A proline in a helix of the target, flanked in sequence by an arginine and a tyrosine, marked the site covered by an 85-residue minibinder. The target was ribosomal RNA small subunit methyltransferase D from Gammaproteobacteria. All structures here were predicted, and every binding outcome was computed from them rather than measured.

Target sequence: MIKDNRVKATGSLRIIAGQWRGRKLAVLDLAGLRPTSDRIRETVFNWLRPYLGAANCLDLYAGTGALGLEAASRGAEKVTLVELNAKAATQLQSHCQTLSATQCQVHTQAASDFLEQNQQQYDIVFIDPPYQGNYWSDIAQQLMTNNSLAENALIYLEYPKQVAMPILPTQWQLIKGKKAGAVNYCLFQNITSQ

Starting binder sequence: GFPDDDEESEEQDEELTREVDREYRRIMRKFVKELEAWLKENPSGGGEVKARRRKYRKKLKYLKDYLEEHAEEEAEDIAEERRQQ

Structure prediction before any mutation:
Amino acid sequence: MIKDNRVKATGSLRIIAGQWRGRKLAVLDLAGLRPTSDRIRETVFNWLRPYLGAANCLDLYAGTGALGLEAASRGAEKVTLVELNAKAATQLQSHCQTLSATQCQVHTQAASDFLEQNQQQYDIVFIDPPYQGNYWSDIAQQLMTNNSLAENALIYLEYPKQVAMPILPTQWQLIKGKKAGAVNYCLFQNITSQ
Amino acid sequence: GFPDDDEESEEQDEELTREVDREYRRIMRKFVKELEAWLKENPSGGGEVKARRRKYRKKLKYLKDYLEEHAEEEAEDIAEERRQQ
């Protein structure tokens, strides 16, 4: 007899603005899988507003898709969503189908493996990894060594409030930063010579 | 550390939101001018220049569409700036 261990939806993700404004998408009840708060997303996307048009975006730890789907809604030209958890990635693909989001592509794999094979440069990158690991510095360095950032690319970083800012590439210039609830969240710009 | 992002005053938060919106519209107007200047200086060329022209035209359309959609708010901001200058 097979016991029913299905993951149950316990909430929703609301798209705040753009073409899908007001849409609500089911959120899976998985450990560590929760959307970025509406307040943080409103602030972050105000910061990004001048840069979103025609942007090629990467959501490296996509989770519920809160950041990547919002970017697509607000005018990003292409959004790549990377998610290691197969059930979460399947949910993301279902959301993209429901929204008819042809600009979105979902990859079921680890962020580092995705970057190792990546040949594109991104205009906006979201880095919001699980807090139980120490992913920030390694993934930031990998973005640089694999040449995954366009000139003047914007990088969003979210990390726990109680810890110091991760060690980041010297080319990343801090543009904005705030703290709310349990997190620091900030925006950098990749400033390269040449 | 970074400043707190709290909600101690809703009236104060609304005023700050309007000021932030004004600031970002001003930045978008600056980008429009910069993109238009670049396109004027780079009307032709292939390869990477051609790709950049295409991208800049799309970005310019996005910026102008946003500013046009908010034209009434923008006109009020400009008039207010003149009275306060």
């Amino acid at each position: 007899m097979i016991k029913d261990n299905r993951v149950k939806a316990t909430g929703s993700l609301r798209i705040i603005a753009g073409q899908w404004r007001g849409r609500k998408l089911a959120v899976l009840d998985l450990a560590g899988l929760r959307p970025t708060s509406d307040r943080i997303r409103e602030t972050v996307f105000n910061w990004l507003r001048p840069y979103l048009g025609a942007a090629n975006c990467l959501d490296l730890y996509a989770g519920t898709g809160a950041l990547g789907l919002e970017a697509a809604s607000r005018g990003a030209e292409k959004v790549t969503l990377v998610e290691l958890n197969a059930k979460a990635a399947t949910q993301l693909q279902s959301h993209c189908q429901t929204l008819s989001a042809t600009q979105c592509q979902v990859h079921t794999q680890a962020a580092s493996d995705f970057l190792e094979q990546n040949q594109q440069q991104y205009d906006i990158v979201f880095i919001d990894p699980p807090y139980q690991g120490n992913y920030w510095s390694d993934i930031a360095q990998q973005l640089m060594t694999n040449n995954s950032l366009a000139e003047n690319a914007l990088i969003y970083l979210e990390y726990p409030k109680q810890v110091a800012m991760p060690i980041l590439p010297t080319q990343w210039q801090l543009i904005k930063g705030k703290k709310a609830g349990a997190v620091n969240y900030c925006l950098f710009q990749n400033i390269t010579s040449q | 550390g970074f400043p707190d992002d709290d909600e101690e005053s809703e009236e104060q938060d609304e005023e700050l939101t309007r000021e932030v919106d004004r600031e970002y519209r001003r930045i978008m107007r600056k980008f429009v001018k910069e993109l238009e200047a670049w396109l004027k200086e780079n009307p032709s060329g292939g390869g990477e220049v051609k790709a950049r022209r295409r991208k800049y035209r799309k970005k310019l359309k996005y910026l102008k569409d946003y500013l046009e959609e908010h034209a009434e708010e923008e006109a009020e901001d400009i008039a207010e700036e003149r009275r306060q200058q």

In the starting model, the binder's first and second helices lay around that proline, Pro50, and its neighbours. The binder's acidic N-terminal loop ran along a target strand containing Lys178 and Lys179 and also approached target Arg39. Each edit was made in the binder, on the running best, and compared with it.

Trial 1, p.Phe2Tyr, sent computed binding sharply down. In the binder's N-terminal loop, Phe2 had nestled among target Met165, Leu174, Gly177, Lys178, Asn184 and Cys186. The tyrosine variant could not be placed on the target with confidence, so its contacts were unknown. One possible explanation was that the added hydroxyl would enter a partly nonpolar recess without finding a hydrogen-bond partner. Phe2 was retained.

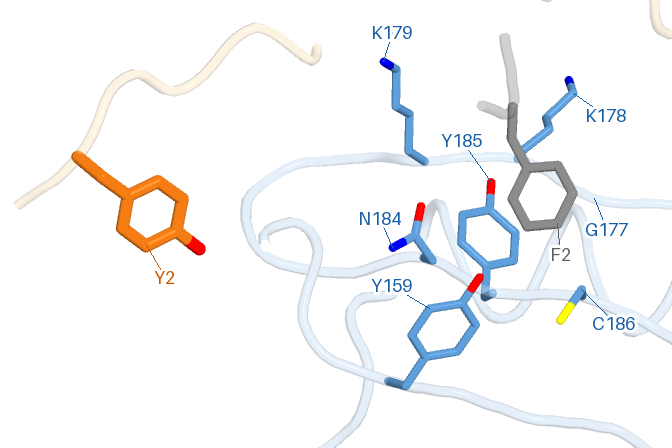
Binder edit p.Phe2Tyr laid onto the earlier design's pose near target Tyr159, Asn184 and Cys186, with the old side chain gray, the new one orange and target residues blue. Here and below, any dashes link polar atoms that lie close in one sampled model; the text follows the consensus of the predictions, so the two can differ.

In trial 2, p.Asp13Arg gave a better predicted binder. Asp13, in the binder's first helix, had made no consistent contact, whereas arginine lay near target Arg39, a pairing of like charges that did not itself explain the gain. Elsewhere, binder Asp4 and Glu8 formed salt bridges with target Lys161 and Lys178, respectively, and binder Phe2 reached target Lys179. The benefit may therefore have come indirectly, through a better seated N-terminal loop. This variant became the running best.

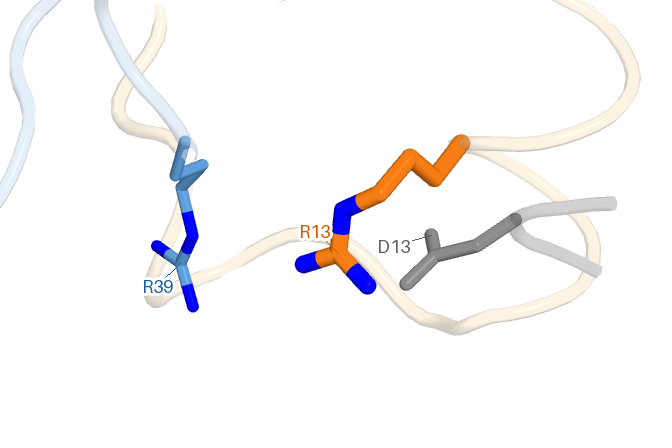
Binder edit p.Asp13Arg beside target Arg39.

The edit in trial 3, p.Ile27Tyr, was predicted to be severely damaging. Ile27 of the binder's first helix had rested against target Pro50, but tyrosine found no lasting contact. Binder Met28 also lost its hold on target Pro50, and binder Phe31 its hold on target Tyr51. The long aromatic side chain probably fitted poorly in this close-packed patch and displaced its neighbours. The edit was dropped.

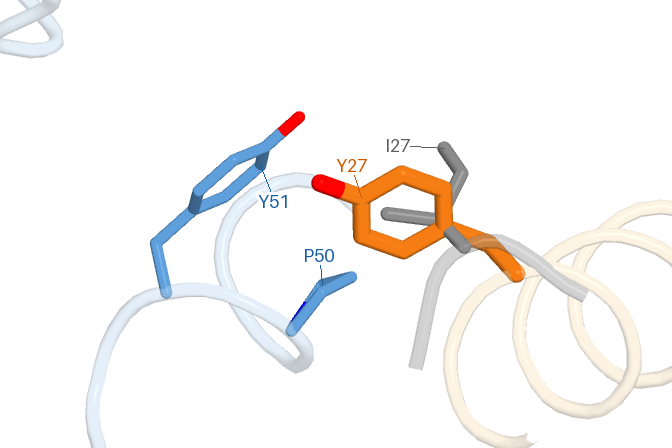
Binder edit p.Ile27Tyr with target Pro50 and Tyr51.

Trial 4 introduced p.Tyr66Glu, and computed binding stayed about level. Tyr66, in the binder's second helix, had both lain against target Arg49 and hydrogen-bonded to it; glutamate formed a salt bridge instead. Binder Leu63 gained contact with target Pro50, while binder Met28 lost contact with target Arg49. These exchanges appeared to balance, as an arginine can pair with either an aromatic ring or a carboxylate. The running best kept Tyr66.

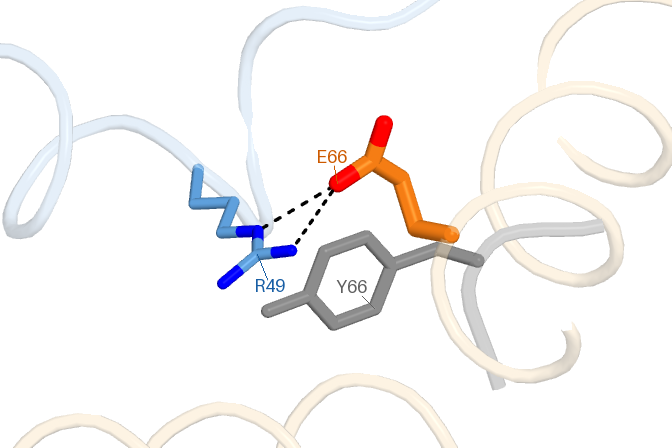
Binder edit p.Tyr66Glu next to target Arg49.

With p.Lys55Arg, trial 5 produced a much poorer predicted binder. Lys55 of the binder's second helix had formed a salt bridge with target Asp123, whereas arginine only grazed target Ala54. Since the charge was conserved, the longer reach and broad, flat tip of arginine may have been hard to accommodate here. Lysine stayed.

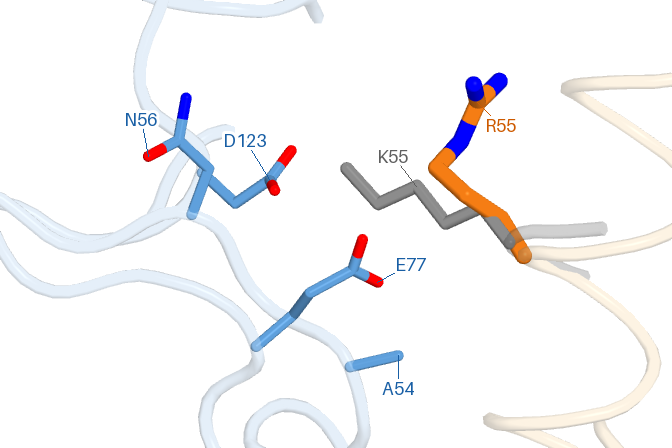
Binder edit p.Lys55Arg among target Ala54, Asn56, Glu77 and Asp123.

In trial 6, p.Glu23Asp was predicted to be tolerated. In the running best, Glu23 of the binder's first helix had reached target Lys176 to form a salt bridge, and the shorter aspartate kept no regular contact. That bridge seemed to contribute little, as is common for ion pairs that compete with water. The edit was not carried forward.

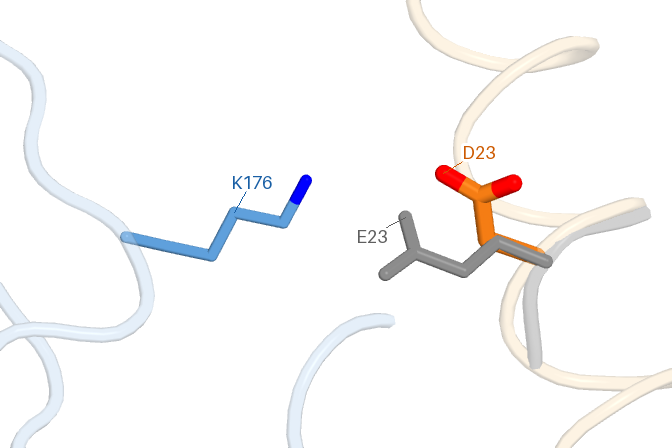
Binder edit p.Glu23Asp with target Lys176.

Trial 7 made p.Glu74Val, and computed binding went up. Neither side chain at this position in the binder's second helix engaged the target consistently, so the contacts did not explain the result. An effect on the binder's own packing or charge balance was conceivable. Val74 joined Arg13 in the running best.

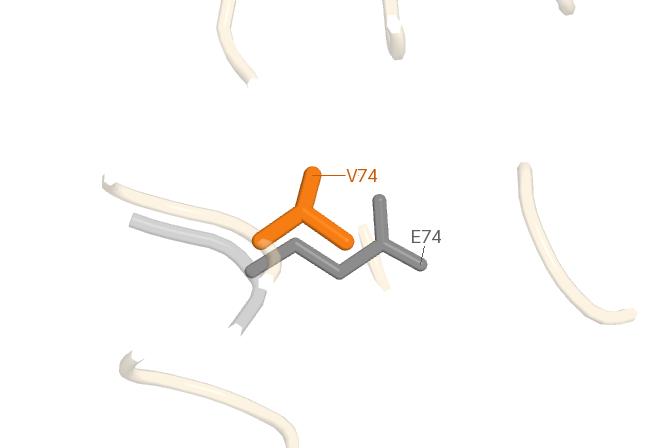
Binder edit p.Glu74Val, with no target residue close enough to be drawn.

After p.Lys30Met in trial 8, computed binding was essentially unchanged. Position 30, in the binder's first helix, had no persistent target partner as either a charged or a nonpolar residue, which plausibly accounted for its indifference. Binder Asp5 lost its packing against target Lys179 at no evident cost. Lys30 remained in the running best.

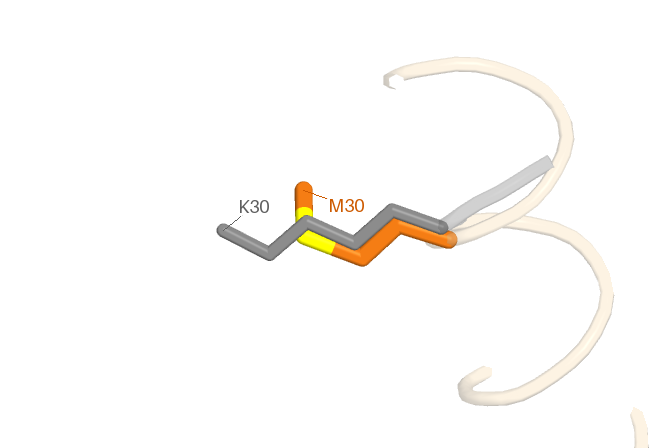
Binder edit p.Lys30Met, with no target residue near enough to show.

Trial 9, p.Phe2Glu, yielded a poorer predicted binder. Glutamate kept none of the contacts that the ring had made in the target recess around Met165, Leu174 and Cys186. The losses spread along the binder loop: Pro3 lost its backbone hydrogen bond to target Lys179, Asp4 its packing on the same residue, and Asp5 its salt bridge to target Lys178. This suggested that Phe2 anchored the loop, a role ill suited to a carboxylate that is costly to remove from water. The edit was rejected.

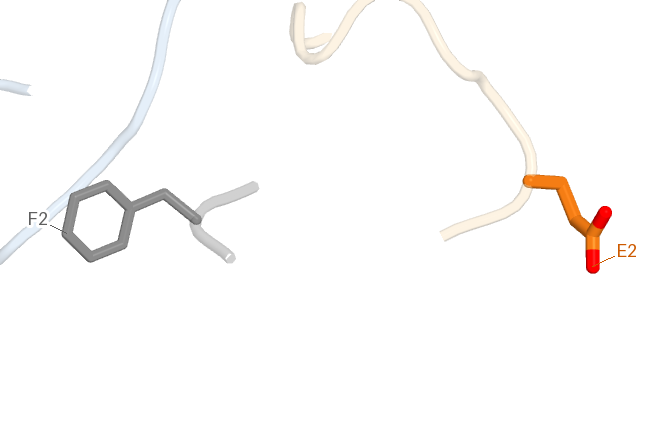
Binder edit p.Phe2Glu, with the old binder laid onto the new pose and no target residue close enough to be drawn.

The p.Pro3Ala edit of trial 10 left computed binding much as it was. Proline and alanine at this binder loop position made the same main-chain hydrogen bond with target Lys179. Because that bond used only backbone atoms, the proline ring was apparently dispensable. The running best kept Pro3.

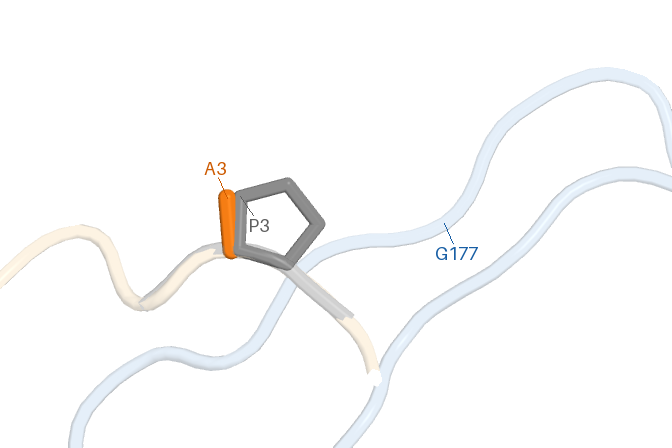
Binder edit p.Pro3Ala near target Gly177.

In trial 11, p.Phe2Trp gave a comparable predicted binder. Tryptophan preserved the contacts of binder Phe2 and extended to target Tyr159, while binder Asp5 ceased to pack against target Lys179. The recess thus seemed able to take a larger ring, making a polar tip a likelier cause than size for the tyrosine and glutamate results. The contacts did not show why tyrosine had fared the worse of those two. Phe2 was kept.

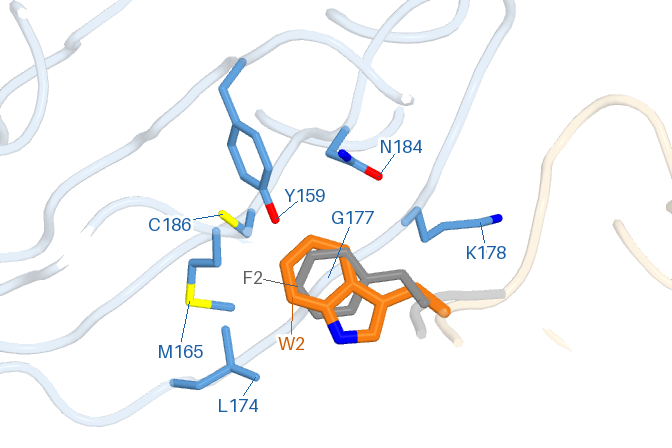
Binder edit p.Phe2Trp among target Tyr159, Met165, Leu174, Asn184 and Cys186.

Trial 12 applied p.Arg13Asp, and computed binding went down. Binder Arg13 had by then been lying against target Arg39 despite their shared charge, and aspartate merely brushed it. Binder Phe2 and Asp5 lost packing with target Lys179, and the salt bridge from binder Glu8 to target Lys178 disappeared. This reversal of trial 2 supported the inference that position 13 influenced the seating of the loop, which simple charge matching would have missed. Arg13 was retained.

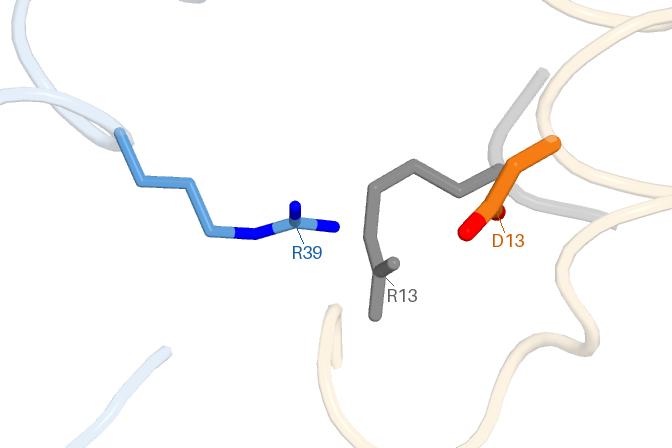
Binder edit p.Arg13Asp beside target Arg39.

In trial 13, p.Phe31Asn was predicted to be highly damaging. Phe31, in the binder's first helix, had covered target Pro50 and Tyr51, whose rings offer good surfaces for an aromatic partner. Asparagine instead made a hydrogen bond to the backbone of target Pro50, which evidently could not replace the nonpolar packing. The variant was set aside.

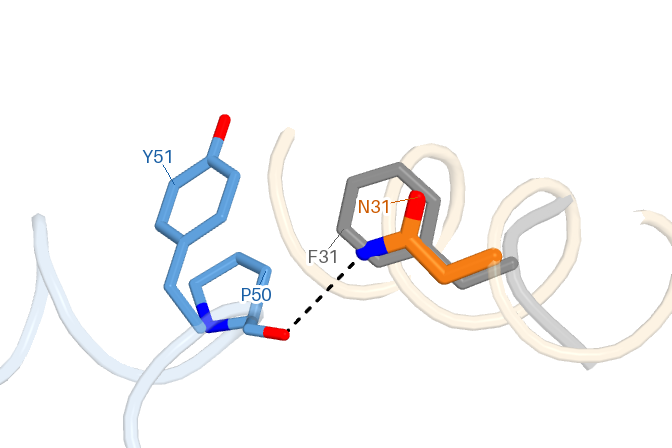
Binder edit p.Phe31Asn with target Pro50 and Tyr51.

Trial 14, p.Phe31Gly, lowered computed binding. With no side chain, binder position 31 lost its contacts with target Pro50 and Tyr51, and glycine may also have loosened the helix. The penalty was smaller than with asparagine, perhaps because glycine removed the ring without putting a polar group in its place. Phe31 again stayed.

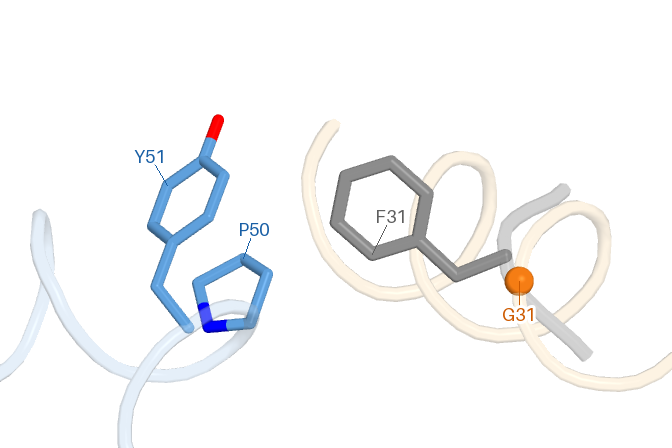
Binder edit p.Phe31Gly with target Pro50 and Tyr51.

The edit in trial 15, p.Ile27Val, was predicted to be tolerated. Valine, like binder Ile27 before it, sat against target Pro50. Together with the tyrosine result, this suggested that the position suited a compact, branched aliphatic side chain and did not depend on the extra carbon of isoleucine. The running best was unchanged.

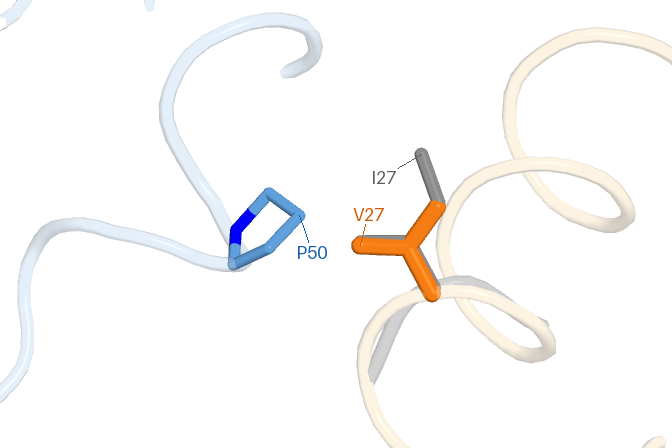
Binder edit p.Ile27Val next to target Pro50.

With p.Asp5Pro in trial 16, the design became a poorer predicted binder. In the binder loop, Asp5 had made a salt bridge to target Lys178, a main-chain hydrogen bond with target Lys179 and a hydrogen bond to target Tyr185, while fitting against target Lys179 and Ala180. Only the packing on Lys179 survived. Proline lacks both a carboxylate and a backbone amide hydrogen, and either loss could have contributed. Asp5 was kept.

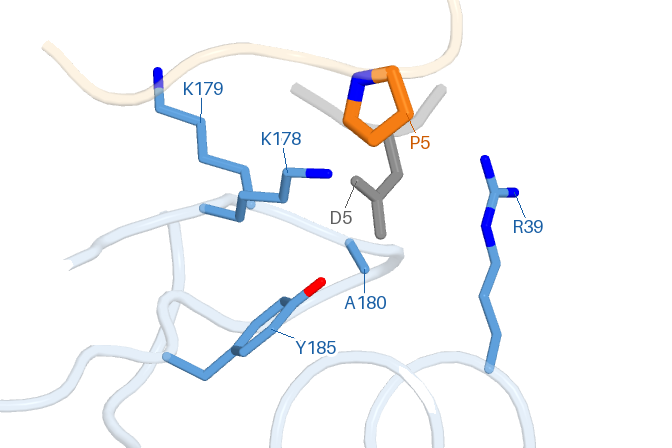
Binder edit p.Asp5Pro among target Arg39, Lys178, Lys179, Ala180 and Tyr185.

In trial 17, p.Tyr24Asn was predicted to be advantageous. Tyr24 of the binder's first helix had lain across target Asn46, Trp47 and Pro50. Asparagine still touched the proline and added a hydrogen bond to the backbone of target Asn46. Binder Val20 now packed against target Asn46 and Trp47, and binder Asp21 traded its salt bridge with target Arg49 for a hydrogen bond to target Asn46. The smaller side chain may have let the helix settle closer, with Val20 taking over some of the ring's role. Asn24 entered the running best.

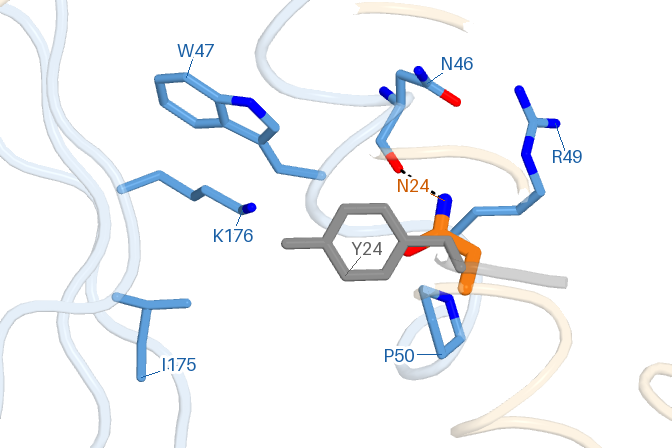
Binder edit p.Tyr24Asn with target Asn46, Trp47, Arg49 and Pro50.

Trial 18, p.Lys55Asn, made no appreciable difference to computed binding. Binder Lys55 had leaned on target Ala54 and paired with target Asp123; asparagine instead hydrogen-bonded to the Ala54 backbone and to target Glu77. Binder Arg13 lost its packing on target Arg39, and binder Lys59 its hydrogen bond to the backbone of target Tyr51. The salt bridge thus appeared replaceable, and arginine may have fared badly earlier because it supplied no substitute polar contacts. The edit was not adopted.

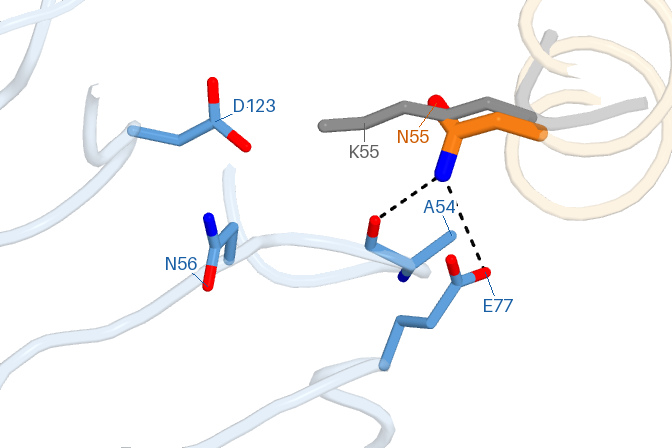
Binder edit p.Lys55Asn among target Ala54, Asn56, Glu77 and Asp123.

The best design overall carried p.Asp13Arg/p.Tyr24Asn/p.Glu74Val. It was a far better predicted binder than the starting design, and its interface was modelled with confidence.

Final binder sequence: GFPDDDEESEEQREELTREVDRENRRIMRKFVKELEAWLKENPSGGGEVKARRRKYRKKLKYLKDYLEEHAEEVAEDIAEERRQQ

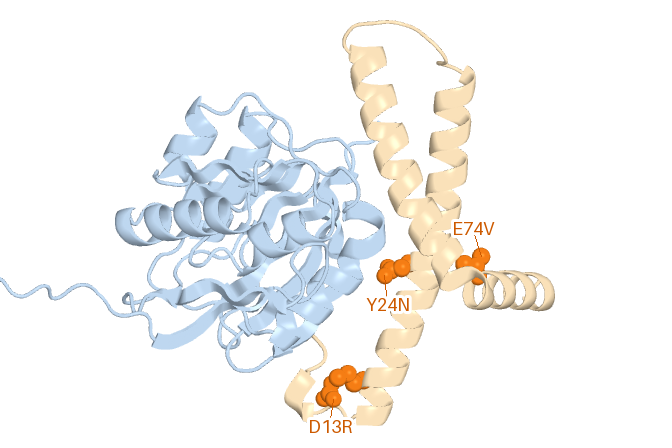
The whole final complex, with the target pale blue, the binder pale orange and the side chains that differ from the start shown as orange spheres.

Taken together, the predictions favored a binder that held both the target strand around Lys179 and the target helix around Pro50. At the strand, they favored phenylalanine or tryptophan at binder position 2, filling the recess by target Met165, Leu174 and Cys186, and aspartate at binder position 5, providing both backbone and side-chain bonds. Binder position 3 worked through its main chain and accepted proline or alanine. Around target Pro50, the preferred binder residues were asparagine at 24, isoleucine or valine at 27 and phenylalanine at 31. Nearby, binder position 55 suited lysine or asparagine, each of which found a polar partner, and position 66 could meet target Arg49 with tyrosine or glutamate.

The predictions also favored arginine over aspartate at binder position 13 and valine over glutamate at 74, although direct contacts accounted for neither preference, and they were indifferent to the edits tried at 23 and 30. They argued against tyrosine or glutamate at binder position 2, proline at 5, tyrosine at 27, loss of the ring at 31 and arginine at 55.